# Fitting a minibinder to the helix and strand edge of a transferase

A glutamate juts from a helix of this Actinomycetota transferase, placing a negative charge beside a valine-rich sheet with an exposed edge. A 63-residue minibinder is modelled across that surface, meeting it with a helix, strands and connecting loops. All structures and binding effects here are computed, and none has been checked by experiment.

Target sequence: MCRVTGGGSSIPEVQELLATLVASKPGGRIAEMGTAFGAGARAIAEALPADATFVTVEPDPARYAEASAALARTRAEVVNARWEDVLPARGPFDLIFFDGGTRGETFELAISLLAPGGILVKDDLTPGGPVAGDPVREAFFQDQRLVAVEVLTTASTAAIVGVRRP

Starting binder sequence: NEELRADLAAALDLVELLRAANRAGILRSDYEIYVRIRAPDAQGDPGDRGYRIYRFALPNRRR

This is the structural model for those sequences.
């Protein structure tokens, strides 16, 4: 299973991170942008507080079908669409697991969907890079709306967790 | 600086959430956490100037 770049599935360390963050959101609205085959979504769904809701969006019909079957006995709502077409009507969210680009209108849209105090998570980074010259780190660490931390999930992988300021 | 303290407090709340999950056995791997807080006068390596950098390590719970 590929864990470094362009991954189709969340690694166990990211699953543990997601479970931790989701559990911190009682009554929260949770979104995942790109269900893939459902590993991240299952981790979220298993940690979901009883009064929270979770929507995960997958544009590829084959991945959607597999994820829907895998998540059928969970409280995840699985949607076959582009997240840009669905999530704006469903927000704001207390946690978003983000799989979009960190520049331009896509990142602006993702942040606009966060509630105050909401958490934006991006995985699949190589750890240890400086902020300047790294588009993902620039987006999370330089944006005035976010306070962000970088979590080294393995020796060779990292995630960034941003919290939207009130 | 009140703005710096507010940013640091928010980041540290997140670090403590992760530490609590680690103590509870939910976060089990060798996690390291880097907090970068904007501080315009902060010196540092190229690419990280203007940030106060804090590093936290979580114990490995898988072994």
């Amino acid at each position: 299973m590929c864990r470094v770049t362009g991954g189709g599935s969340s690694i166990p360390e990211v699953q543990e991170l997601l479970a931790t963050l989701v559990a911190s959101k009682p009554g929260g609205r949770i979104a995942e942008m790109g269900t893939a085959f459902g590993a991240g979504a299952r981790a979220i769904a298993e940690a979901l507080p009883a009064d929270a809701t979770f929507v995960t969006v997958e544009p590829d019909p084959a991945r959607y079908a597999e994820a829907s079957a895998a998540l059928a006995r969970t409280r995840a709502e699985v949607v076959n669409a582009r997240w840009e077409d669905v999530l704006p009507a469903r927000g704001p969210f207390d946690l978003i697991f983000f799989d979009g680009g960190t520049r331009g209108e896509t990142f602006e849209l993702a942040i606009s969907l966060l509630a105050p105090g909401g958490i934006l998570v991006k995985d699949d980074l190589t750890p240890g890079g400086p902020v300047a010259g790294d588009p993902v780190r620039e987006a999370f660490f330089q944006d005035q709306r976010l306070v962000a931390v970088e979590v080294l999930t393995t020796a060779s992988t990292a995630a960034i967790v941003g919290v939207r300021r009130p | 600086n009140e703005e710096l303290r507010a940013d640091l407090a928010a980041a540290l709340d997140l670090v403590e959430l992760l530490r609590a999950a680690n103590r509870a056995g939910i976060l089990r791997s060798d996690y390291e956490i880097y907090v970068r807080i904007r501080a315009p006068d902060a010196q540092g390596d190229p690419g990280d100037r203007g940030y106060r950098i804090y590093r936290f390590a979580l114990p490995n719970r898988r072994r």

Each trial makes substitutions in the working design, the best binder so far, which at first is the starting sequence.

## The binder's first strand and its flanking contacts

The first trial is p.Tyr31Pro/p.Ile33Val, both in the binder's first strand. Tyr31 rests against target Glu13, Val151 and Thr153, and hydrogen bonds to the backbone of Glu13 and to Glu16, that projecting glutamate. Ile33 touches target Val149. The pair leaves the predicted hold on the target far looser than that of the working design.

Pro31 only grazes target Leu152, Val33 still meets Val149, and binder Arg62 loses its salt bridge to Glu16. Proline lacks both an aromatic ring and a backbone NH, which makes it the likelier culprit, though the two effects cannot be separated here.

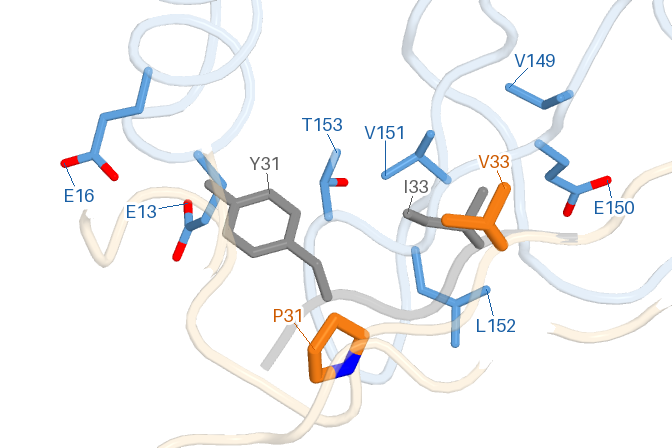
The p.Tyr31Pro/p.Ile33Val sites with target Glu13, Glu16 and Val149 through Thr153, showing old side chains in gray, new ones in orange and target residues in blue. Here and below, any dashes link polar atoms that lie close in one sampled model; the text counts only contacts that most of the models share.

Next, p.Arg38Trp/p.Arg62Ala replaces two binder arginines. Arg38, on the first strand, hydrogen bonds to target Gln144 and the backbone of Phe141 and Gln142, while Arg62, in the tail, pairs with target Glu16. The substitutions are predicted to render the binder less potent at binding.

Neither new residue keeps a lasting contact, and some packing elsewhere slips, including binder Tyr51 against target Phe141. Losing long, positive hydrogen bond donors is a plausible cause, but the share of each is unknown.

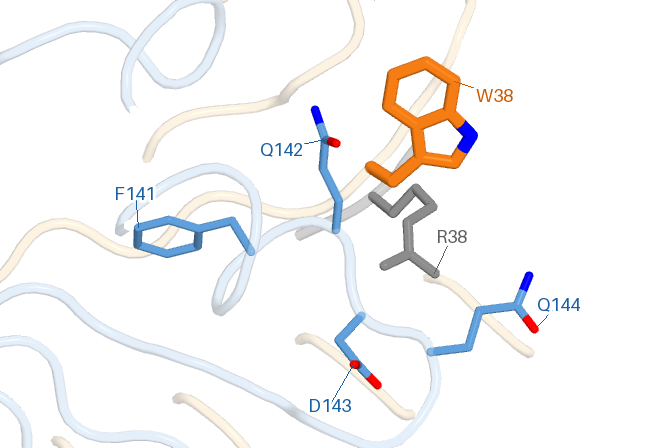
The p.Arg38Trp substitution beside target Phe141, Gln142, Asp143 and Gln144.

In the loop after the binder's helix, p.Arg28Lys changes a residue whose backbone hydrogen bonds to target Glu16. Under this substitution, computed affinity holds steady, and the working design keeps arginine. Lys28 makes the same bond, probably because a main-chain contact depends little on the side chain.

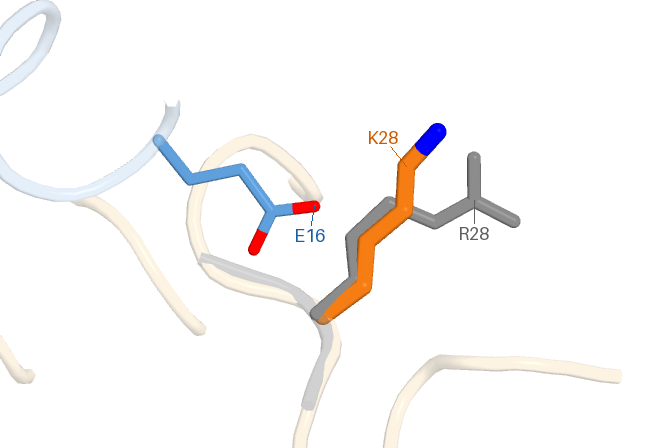
The p.Arg28Lys substitution next to target Glu16.

Early in the binder's helix, p.Asp7Ile replaces an aspartate that touches target Val147 and forms a salt bridge with Arg165. The modelled grip becomes much looser.

Ile7 lies against both target residues but cannot balance the arginine's charge. Binder Glu3 takes up a bridge to Arg165, while binder Tyr31, Arg38 and Arg62 lose polar contacts. An acid at position 7 may help seat the whole binder in a way that Glu3 cannot.

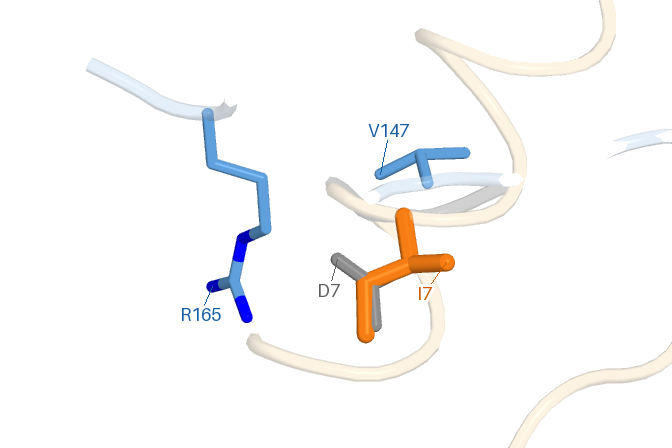
The p.Asp7Ile substitution with target Val147 and Arg165.

## Facing the target helix

The loop substitution p.Ser29His enlarges a binder residue that only brushes target Glu13 and Glu16. It is predicted to make the binder more potent at binding, and His29 joins the working design.

The histidine sits against Glu13 and hydrogen bonds to Glu16, and binder Leu18 gains contact with target Leu17. The ring seems to carry a donor across a gap that serine is too short to span. Binder Arg38 loses its bond to target Gln142, and Arg62 its bridge to Glu16, suggesting that neither link is essential.

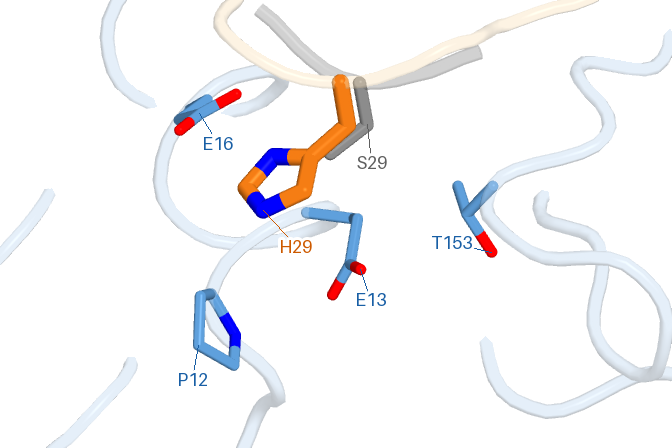
The p.Ser29His substitution among target Pro12, Glu13, Glu16 and Thr153.

The binder's helix has its own Leu17, which leans on target Thr20 and Ser24. Under p.Leu17Asp, expected affinity goes down. Asp17 finds no stable partner, and binder Asp7 slips off target Val147. A short, charged side chain probably prefers water to the surface that leucine covers between the helices.

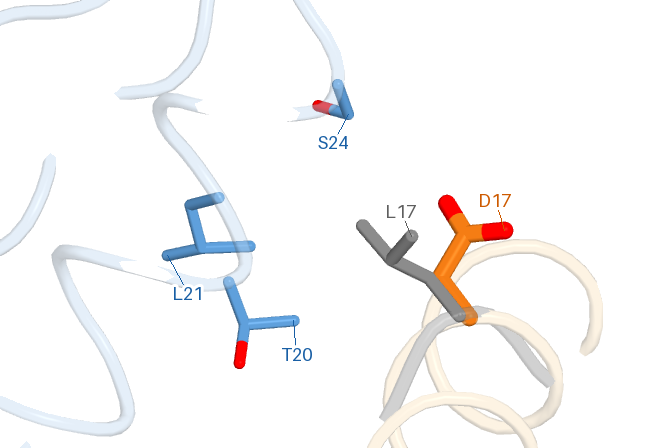
The binder's p.Leu17Asp substitution opposite target Thr20, Leu21 and Ser24.

Back in the loop, p.Leu27Asn swaps a leucine lying against target Glu16 for a polar residue of similar size. This leaves the predicted hold far looser.

Asn27 hydrogen bonds to target Thr20 instead. Binder Tyr31 gives up its packing with Glu13 and its bond to Glu16, and gains a bond to the backbone of target Leu17. Leucine may position the loop and the start of the strand, a role that new hydrogen bonds do not appear to replace.

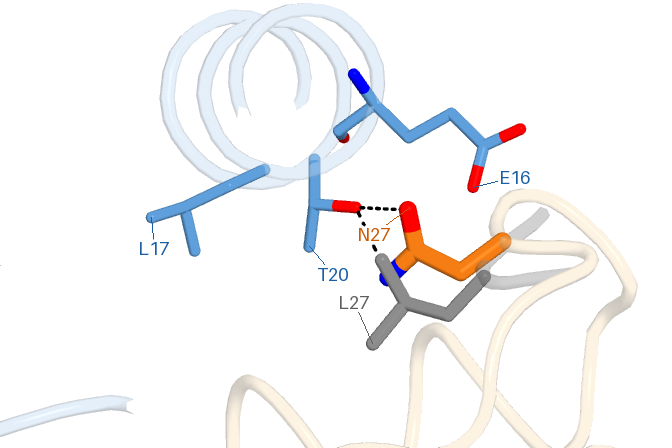
The p.Leu27Asn substitution near target Glu16, Leu17 and Thr20.

With p.Tyr31Trp, a bigger ring replaces the binder tyrosine that sits among target Glu13, Glu16, Val151 and Thr153. In the model, the binder becomes much less potent at binding.

Trp31 touches target Glu16, Leu17 and Val151 but makes none of tyrosine's hydrogen bonds, and binder Leu27 parts from Glu16. The likely problem is shape: the double ring may be too bulky to sit where tyrosine does, between the target's helix and strand.

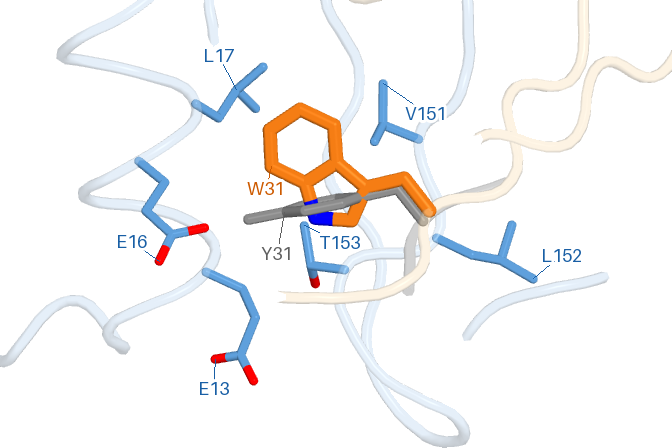
The p.Tyr31Trp substitution with target Glu13, Glu16, Leu17 and Val151 through Thr153.

## The paired strands and the neighboring helices

The next trial, p.Tyr34Ile, alters a binder strand residue that pairs backbone to backbone with target Glu150 and rests its ring on Leu152. Predicted affinity goes up, and Ile34 is carried forward alongside His29.

Isoleucine preserves the pairing and nestles against both Glu150 and Leu152, although binder Tyr31 loses touch with target Val151. Side chains that branch near the backbone favor strands, so the gain may reflect a steadier strand as well as a closer fit.

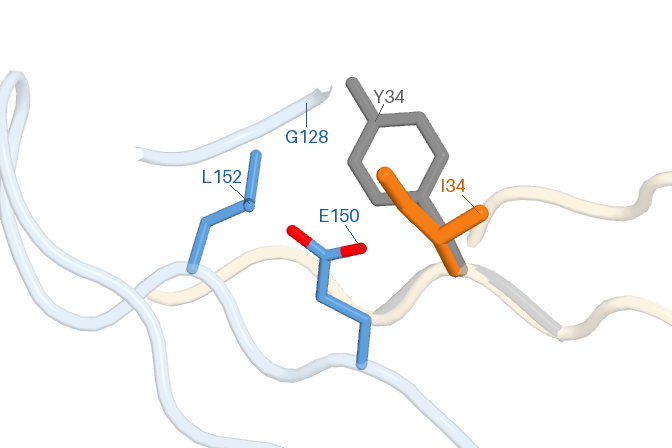
The p.Tyr34Ile substitution with target Gly128, Glu150 and Leu152.

Toward the end of the binder's helix, p.Ala21Tyr puts a large ring where a methyl group meets target Thr20. The computed hold is looser than in the working design.

Tyr21 still touches Thr20, and contacts even appear elsewhere, including binder Leu17 with target Leu21 and binder His29 with target Pro12. These contacts do not explain the decline.

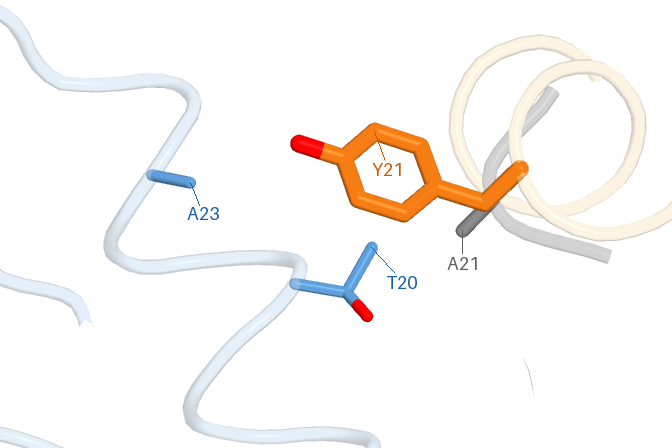
The p.Ala21Tyr substitution facing target Thr20 and Ala23.

The pair p.Leu14Phe/p.Tyr31Ala adds a ring to the binder's helix and takes one from its strand. Leu14 lies on target Val149, Val161 and Val163, while Tyr31 engages Glu13, Glu16 and Thr153. Together they are expected to render the binder less potent at binding.

Phe14 reaches target Leu21 in place of Val163, Ala31 merely skims Val151 and Leu152, and binder Leu18 loses contact with the target helix. The space vacated at position 31 is a plausible cost, but Phe14 could contribute too.

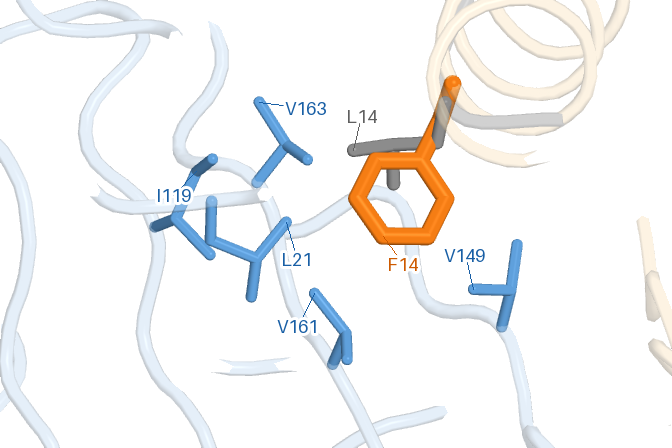
The p.Leu14Phe substitution among target Leu21, Ile119, Val149, Val161 and Val163.

Binder Glu32 touches target Leu152 and shares a backbone hydrogen bond with it. Under p.Glu32Ala, modelled affinity is essentially unchanged, so Glu32 stays. Alanine retains both the bond and the packing, which suggests that the carboxylate adds little here.

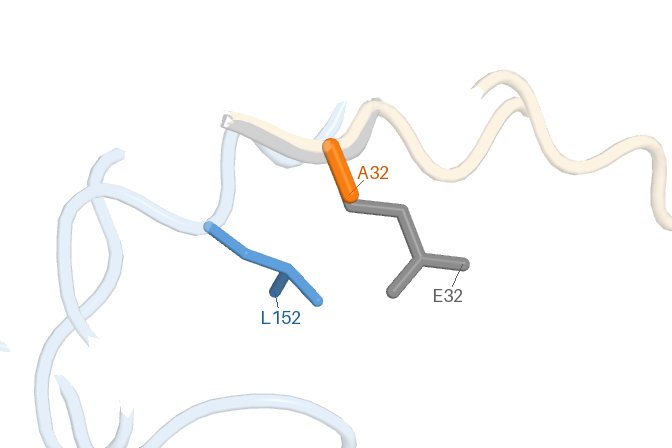
The p.Glu32Ala substitution beside target Leu152.

In p.Tyr31Phe/p.Ala42Asp, the binder tyrosine that bonds to target Glu13 and Glu16 loses its hydroxyl, and a loop alanine with no regular target partner becomes acidic. The predicted hold stays about as it was, and neither substitution is kept.

Phe31 remains against Glu13 and Thr153 without the hydrogen bonds. Asp42 stays clear of the target, while binder Gly47 loses its backbone bonds to target Val131 and Ala132. Unless the substitutions offset each other, the fit of a six-membered ring seems to matter more at position 31 than the hydroxyl does.

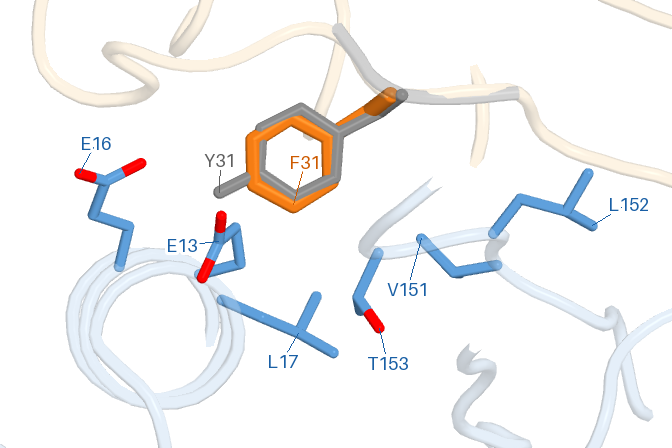
The p.Tyr31Phe substitution with target Glu13, Glu16, Leu17 and Val151 through Thr153.

The trial p.Leu18Phe/p.Arg28Lys changes a binder helix residue touching target Leu17 and Thr20, along with the loop residue whose backbone bonds to Glu16. The binder is predicted to be neither more nor less potent at binding, and the working design stands.

Phe18 extends its reach to target Leu21, Lys28 keeps the bond while leaning on Glu16, and binder Leu27 and Tyr31 gain contact with target Leu17. The added contacts bring no clear benefit, perhaps because leucine already covers this patch adequately.

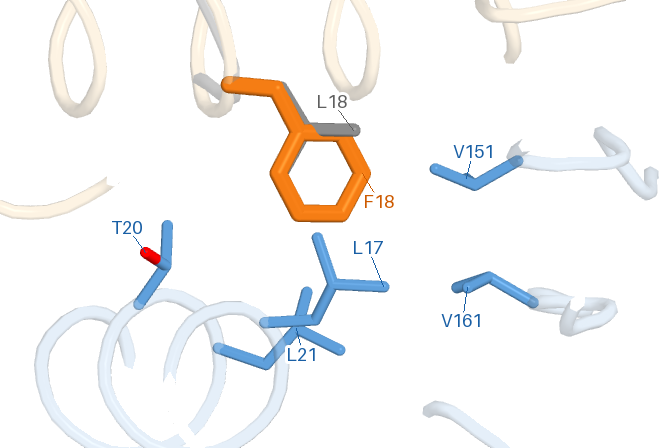
The p.Leu18Phe substitution with target Leu17, Thr20, Leu21, Val151 and Val161.

## Around target Phe141 and the rim of the site

With p.Arg28Tyr/p.Tyr51Arg, two binder positions trade residue types. Arg28 bonds through its backbone to target Glu16, and Tyr51, on the second strand, lies against target Val131 and Phe141. Computed affinity falls sharply.

Tyr28 keeps the backbone bond and rests on Glu16. Arg51 reaches Val131 but not Phe141, and binder Leu18 loses target Thr20. Replacing an aromatic ring with a charge on this nonpolar patch is the likelier cause, although neither substitution is tested alone.

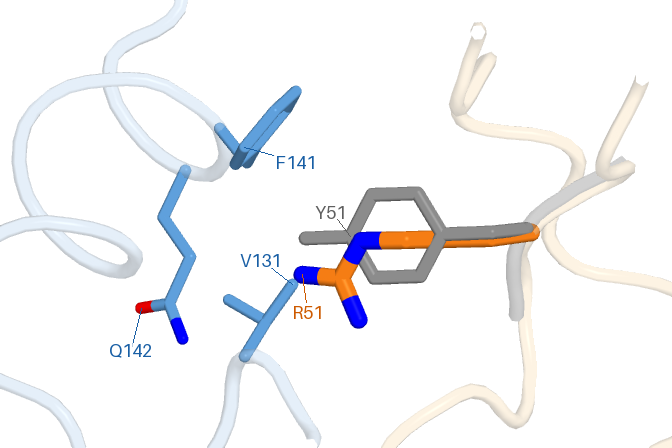
The p.Tyr51Arg substitution near target Val131, Phe141 and Gln142.

Nearby, p.Arg38Lys shortens a binder side chain that hydrogen bonds to the backbone of target Phe141 and sits close to the like charge of Arg165. The expected grip is much the same, so Arg38 remains.

Lys38 touches target Gln142 and bonds to its backbone instead. With several carbonyls available along this stretch, either flexible, positive donor can apparently find a partner.

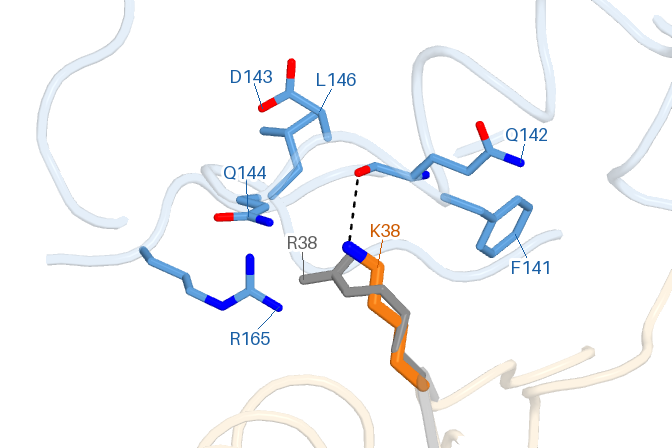
The p.Arg38Lys substitution with target Phe141 through Gln144, Leu146 and Arg165.

The pair p.Ala10Ile/p.Asp45Pro changes a binder helix alanine touching target Val147 and a loop aspartate with no persistent target contact. It renders the binder more potent in predicted binding, and both substitutions enter the working design.

Ile10 spans target Val147 and Val163, taking over the latter from binder Leu14, and binder Arg38 gains a bond to the backbone of target Leu146. Pro45 stays off the target. Isoleucine may fill the valine patch more fully and proline may stiffen its loop, so the credit cannot go to either alone.

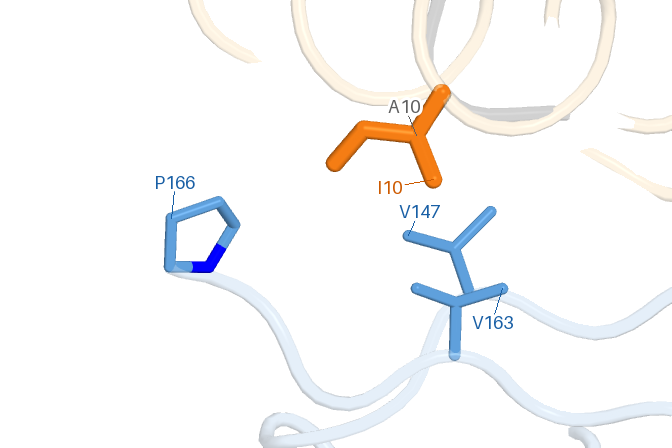
The p.Ala10Ile substitution with target Val147, Val163 and Pro166.

Just before the binder's first strand, p.Asp30Arg reverses the charge of a residue that only grazes target Leu152 and Thr153. Predicted affinity holds steady, and Asp30 is retained.

Arg30 is equally peripheral, which probably explains the tolerance. Elsewhere, binder Tyr31 regains target Val151, while binder Leu17 and Leu18 lose target Thr20.

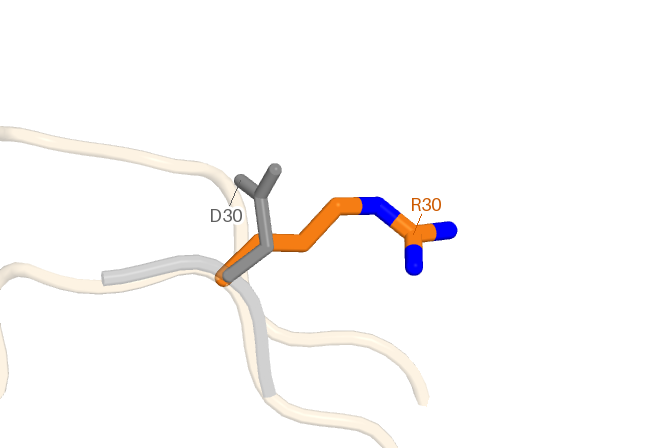
The p.Asp30Arg substitution, with no target residue near enough to be drawn.

## The whole interface

The best design overall carries p.Ala10Ile/p.Ser29His/p.Tyr34Ile/p.Asp45Pro. It ranks far above the starting sequence in predicted binding, and its interface is modelled with confidence.

Final binder sequence: NEELRADLAIALDLVELLRAANRAGILRHDYEIIVRIRAPDAQGPPGDRGYRIYRFALPNRRR

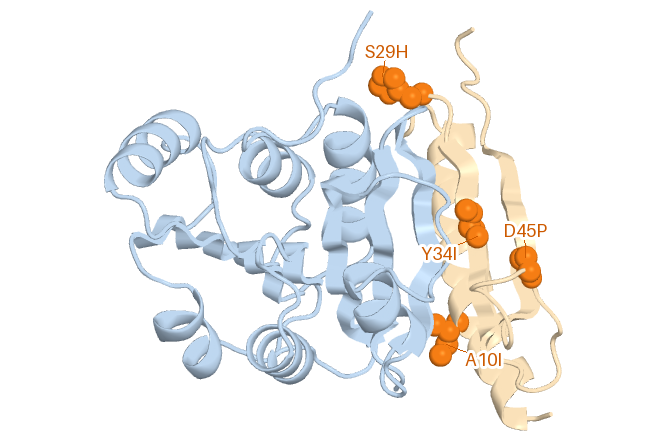
The final complex, with the target in pale blue, the binder in pale orange and side chains that differ from the start as orange spheres.

The predictions favor a binder that pairs a strand with target Glu150 and Leu152 and lays a nonpolar helix face beside it. On the strand, branched isoleucine suits position 34. On the helix, Ile10, introduced together with Pro45, joins Leu14 over the target's valines, while binder Leu17, Leu18 and a small Ala21 meet the target helix.

Around target Glu13 and Glu16, the models prefer a binder with leucine at 27, histidine at 29 and a ring the size of tyrosine or phenylalanine at 31. Across the site, they favor an acid at 7 facing target Arg165. Arginine or lysine at 38 suits the backbone near target Phe141, and an aromatic residue at 51 appears to suit its ring, though the evidence for needing either comes from paired substitutions.

Binder positions 28, 30 and 32, which make backbone or glancing contacts, tolerate the single substitutions tried. The changes to avoid, by these predictions, are removing the acid at 7, placing aspartate at 17 or asparagine at 27, putting a bulky ring at 21, and straying far from a single aromatic ring at 31.